Interviewer: The target is a DUF2730 family protein from an unclassified Psychrobacter.

Target sequence: MTVFNETTKRDIMQKYDIQLAKFAFDIVQTVVMVGISIYVWLMTNHKANSTRIRDLESRHDSEIDELDTRLTSIETKLDAMPNQQSMNTLHKRINSQSQTLHKIEGELKGIADNNAMILEKLLKN

Starting binder sequence: SSEEERERRERRRAIRFYRKLIKIKEEQLKQTKNPRQRRVIRKQLRIARKLLNSAEEEDAADS

Designer: All structures and binding effects here come from a computer model, not from measurement.

Interviewer: The first variant changes the binder's E to V at position 10 and S to A at position 54. How does it do?

Designer: It scores below the baseline, our starting design. E10, in the binder's first helix, lies against target K92, while S54, in the second, grazes target Q84, M87 and H91. The variant has no reliable docking position, and neither mutation can be blamed separately.

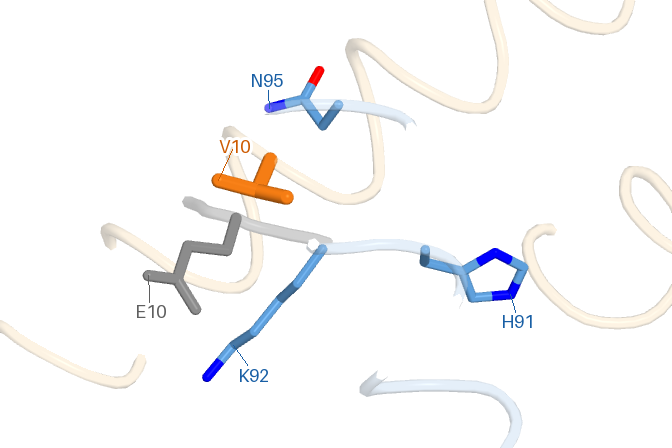
E to V at position 10 near target H91, K92 and N95, with the old side chain gray, the new one orange and target residues blue. These views use one predicted model apiece and draw its polar contacts as dashes; the discussion ignores those that don't recur across predictions.

Interviewer: What about Y to D at position 18?

Designer: That is predicted to be deleterious. Y18, in the first helix, hydrogen-bonds to target H91 and packs against H91 and I94. The model cannot place the variant confidently, but a short, charged aspartate probably cannot replace the ring's reach and nonpolar surface.

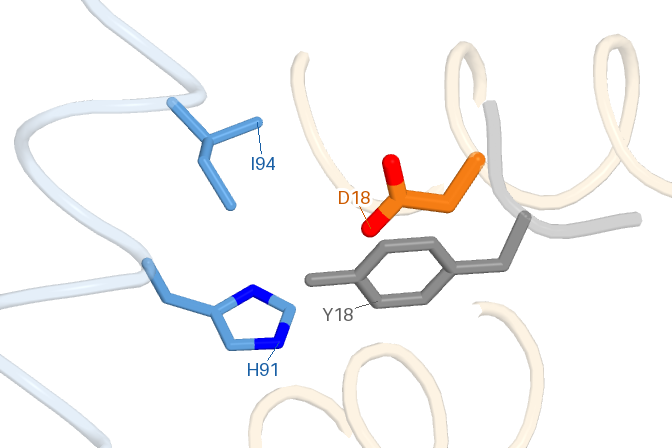
Y to D at position 18, with target H91 and I94.

Interviewer: And E to A at position 10, with A to F at position 14?

Designer: The pair is inferior by the score, and its placement is uncertain. Alanine removes the side chain resting on target K92. Binder A14 only brushes target H91 and N95, where phenylalanine might be too bulky, but either mutation could be responsible.

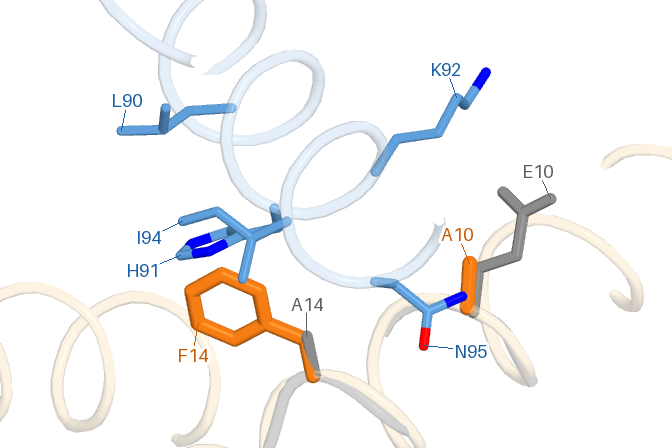
E to A at position 10 and A to F at position 14, overlaid on the earlier pose near target H91, K92 and N95.

Interviewer: Next is Q to I at position 28, with L to R at position 51.

Designer: Together they are computed to be unfavorable, with no dependable binding arrangement. Binder Q28 hardly touches target I38, whereas L51 nestles against target L78, L90 and H91. Putting a charge in that largely nonpolar patch is a plausible cost, though it is not tested alone.

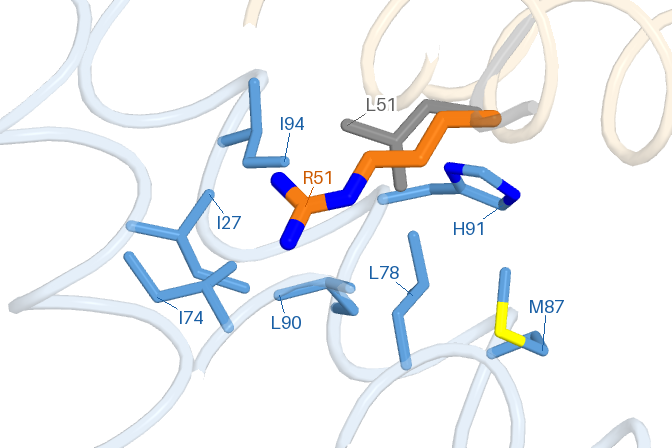
L to R at position 51, overlaid on the earlier pose near target L78, L90 and H91.

Interviewer: How does K to L at position 50 fare?

Designer: It scores below the baseline. K50, in the second helix, packs against target E75 and L78 and forms salt bridges with E75 and D79. The variant's position is unresolved, but leucine cannot pair with those acids, which suggests the charge matters.

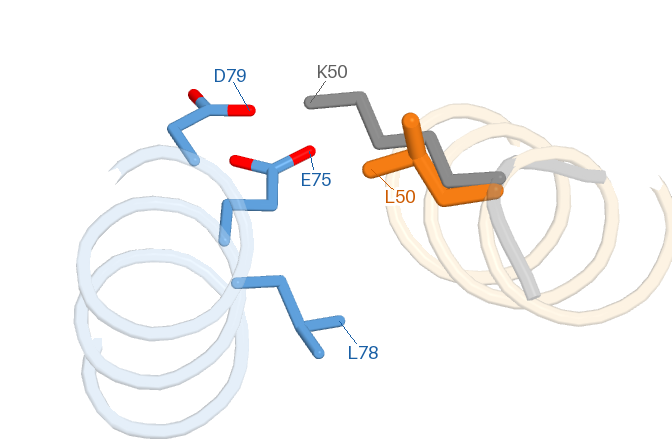
K to L at position 50, with target E75, L78 and D79.

Interviewer: What of R to M at position 39, plus A to S at position 55?

Designer: The combination is predicted to be deleterious and does not dock convincingly. Methionine cannot keep the salt bridge from binder R39 to target D68, and serine adds a polar group where A55 sits against target H91. Either could contribute.

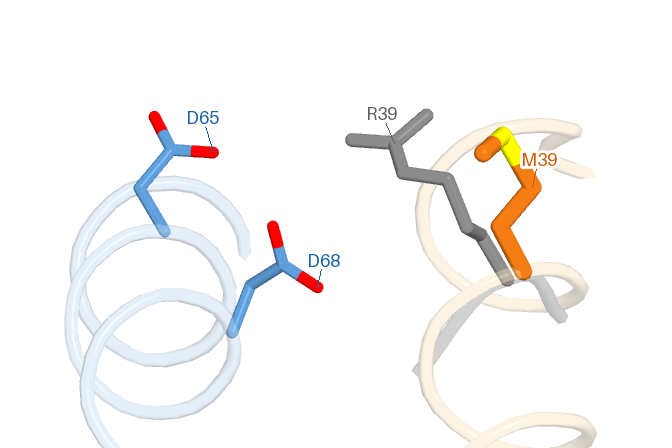
R to M at position 39, with target D65 and D68.

Interviewer: Then R to D at position 36?

Designer: That is computed to be unfavorable. R36, near the start of the second helix, forms salt bridges with target D61 and D65. No trustworthy pose emerges, but an aspartate facing those acids would be expected to repel them.

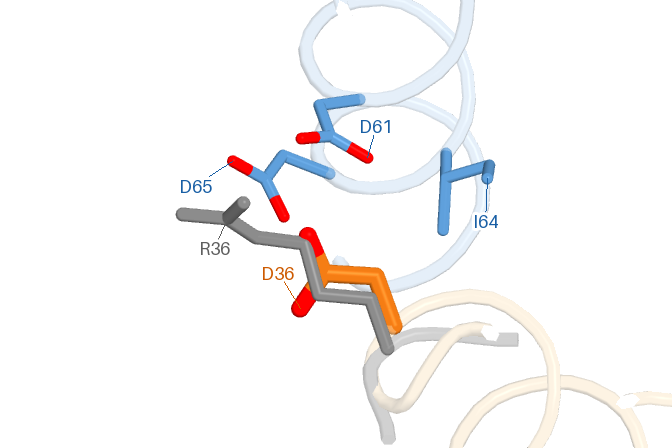
R to D at position 36, overlaid on the earlier pose near target D61, I64 and D65.

Interviewer: What happens with I to K at position 47?

Designer: It is inferior by the score, with no clear placement. Binder I47 packs against target L71, I74 and E75. Although E75 is acidic, this spot probably needs a compact hydrophobic side chain to fit against the other two.

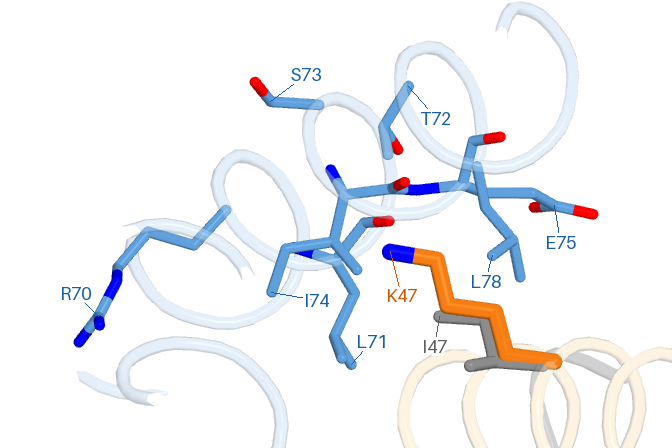
I to K at position 47, overlaid on the earlier pose near target L71, I74 and E75.

Interviewer: And K to R at position 43?

Designer: That is predicted to be neutral, so the baseline stays. Binder K43 lies against target D68 and L71, with a salt bridge to D68 and a hydrogen bond to T72. Arginine keeps the charge, but its pose is too uncertain to show whether it keeps those contacts.

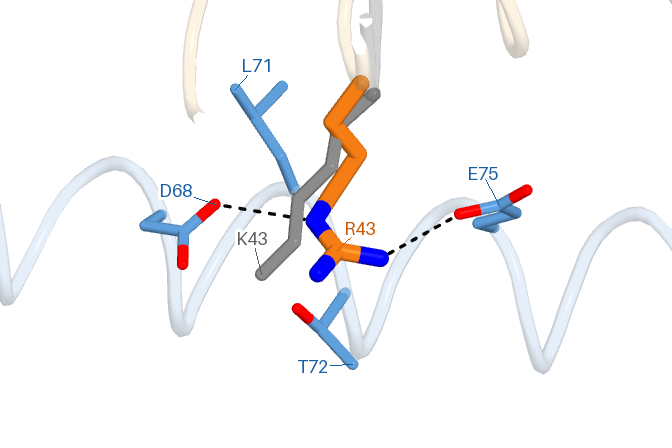
K to R at position 43, with target D68, L71, T72 and E75.

Interviewer: How about Y to Q at position 18, with N to K at position 34?

Designer: This variant scores below the baseline and finds no settled position. Glutamine can hydrogen-bond but lacks the ring that meets target H91 and I94, echoing the aspartate result. However, N34, in the binder's loop and skimming target E57 and D61, changes too, so the cause is unclear.

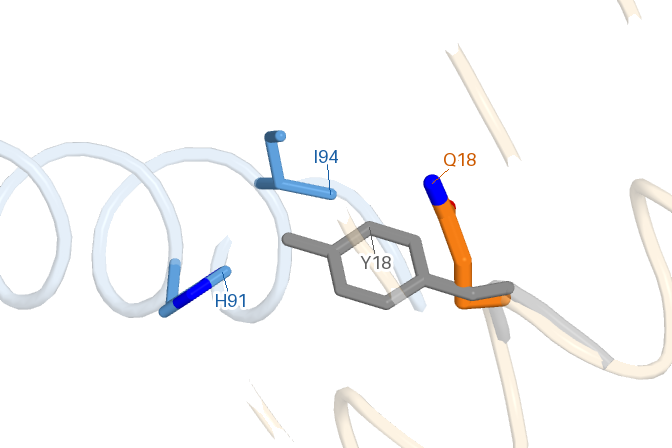
Y to Q at position 18, overlaid on the earlier pose near target H91 and I94.

Interviewer: Now E to Y at position 27, with R to H at position 36.

Designer: This is superior by the score, by a large margin, and becomes the baseline. Position 27, in the first helix, has no consistent target contact before or after. H36 trades arginine's salt bridges for packing against target D61, I64 and D65 and a hydrogen bond to D65.

Nearby, binder N34 gains a hydrogen bond to target D61, and binder Q37 gains one to target H60 while packing against I38. Binder V40 and L51 lose contact with target L67 and L90, respectively. The compact ring may let the loop end sit more snugly, but neither mutation is isolated, so the credit belongs to the pair.

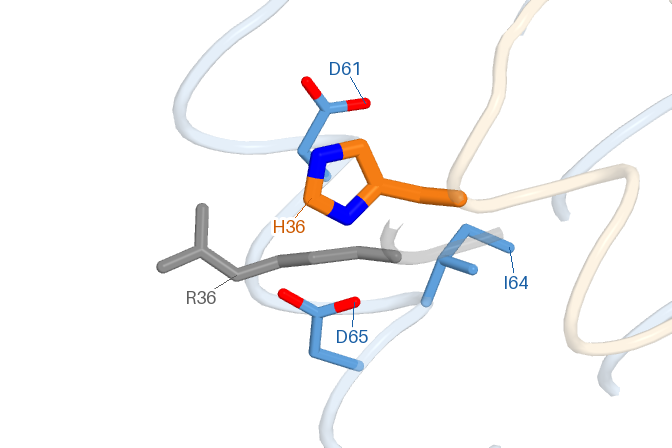
R to H at position 36, with target D61, I64 and D65.

Interviewer: On that baseline, what does E to F at position 10 do?

Designer: It is predicted to be strongly deleterious, leaving no credible pose. Binder E10 only grazes target K92 and N95 in this baseline, so its contacts don't explain so large a drop. Every variant replacing it has scored lower, perhaps because an acid suits the neighborhood of K92.

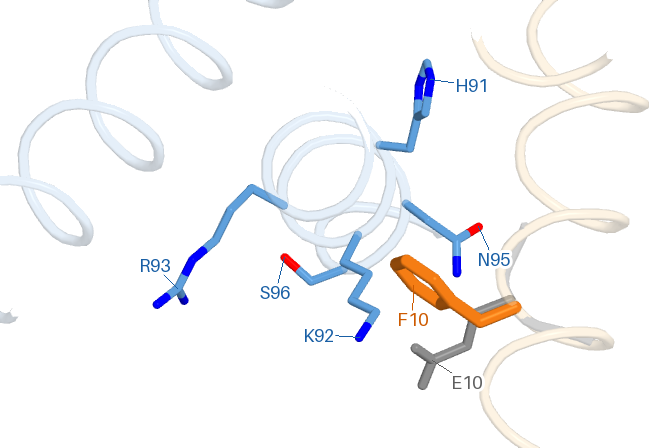
E to F at position 10, overlaid on the earlier pose near target H91, K92 and N95.

Interviewer: And Q to A at position 44?

Designer: That is computed to be favorable and is carried forward. Q44, in the second helix, presses against target V31, V34 and L71, while alanine just brushes V31 and L71. Binder K25 gains a hydrogen bond to the backbone of target V31, and binder K50 packs against target E75. Removing a polar amide from hydrophobic surroundings may let the helices settle together.

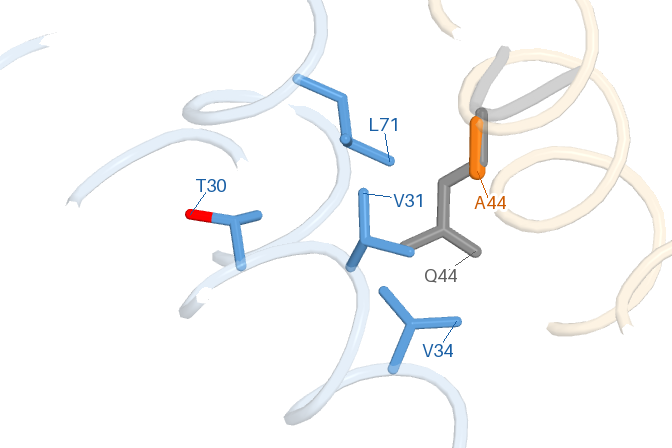
Q to A at position 44, with target T30, V31, V34 and L71.

Interviewer: What about E to M at position 58?

Designer: It scores about level with the baseline and is not kept. E58, late in the second helix, rests on target Q84. Methionine also reaches M87, N88 and H91, but the broader contact brings no predicted gain.

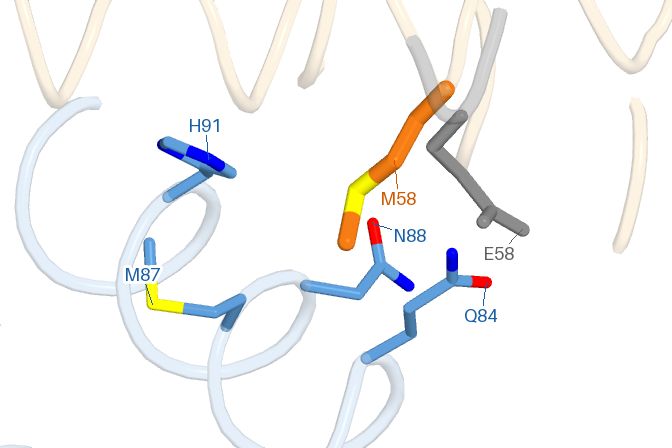
E to M at position 58, with target Q84, M87, N88 and H91.

Interviewer: And I to L at position 41?

Designer: This mutation is predicted to be beneficial and joins the baseline. Both side chains pack against target I38. The differences lie elsewhere: binder F17, K25 and Q28 now pack against target V28, V34 and I38, respectively, while binder K50 stops packing against E75. Leucine's different branching may help the first helix meet the target's hydrophobic stretch.

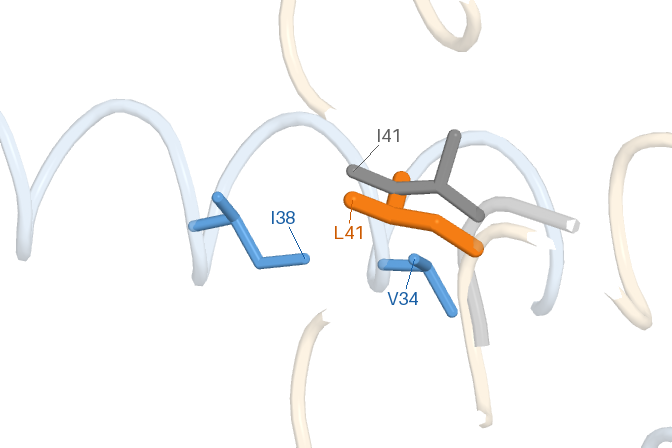
I to L at position 41, with target V34 and I38.

Interviewer: How does K to P at position 50 compare?

Designer: It scores far below the baseline, and the model cannot position it reliably. Like leucine, proline gives up the salt bridges to target E75 and D79. It may also lose the packing against L78 and disrupt the second helix.

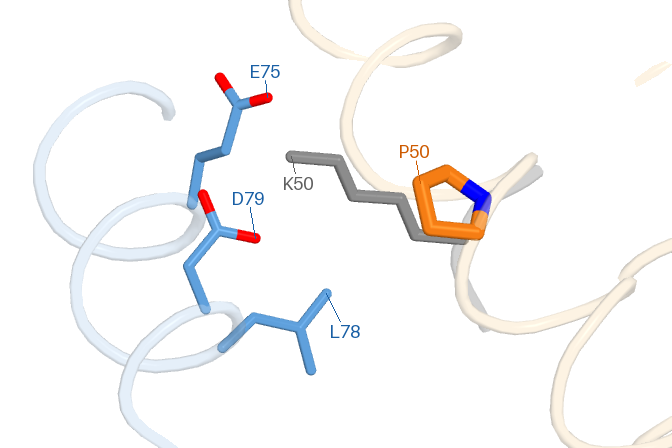
K to P at position 50, overlaid on the earlier pose near target E75, L78 and D79.

Interviewer: Which design comes out best overall?

Designer: The one combining E to Y at position 27, R to H at position 36, I to L at position 41 and Q to A at position 44. It scores far above the start, with a confidently predicted interface.

Final sequence: SSEEERERRERRRAIRFYRKLIKIKEYQLKQTKNPHQRRVLRKALRIARKLLNSAEEEDAADS

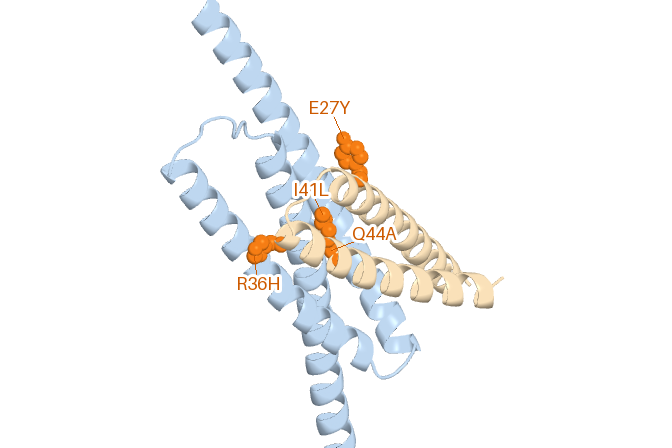
The final complex, with the target pale blue, the binder pale orange and side chains that differ from the start as orange spheres.

Interviewer: So what does this target want from a binder?

Designer: The predictions favor positive side chains along the target's acidic stripe, with binder R39, K43, R46 and K50 meeting target D65, D68, E75 and D79. Beside them, they favor hydrophobic packing: binder V40, I47 and L51 against the target surface from I64 to L78, leucine at 41 against target I38, and a small alanine at 44.

In the first helix, binder F17 and Y18 supply aromatic rings against target I94, with Y18 also hydrogen-bonding to H91, and glutamate is favored at 10. Histidine at 36, facing target D61, I64 and D65, is favored in combination with tyrosine at 27.

The predictions argue against an acid at 36, a charge at 47, losing the ring at 18, phenylalanine at 10, and leucine or especially proline at 50. They also suggest that fit matters more than extra contact, since trimming position 44 helps while extending the reach of position 58 does not.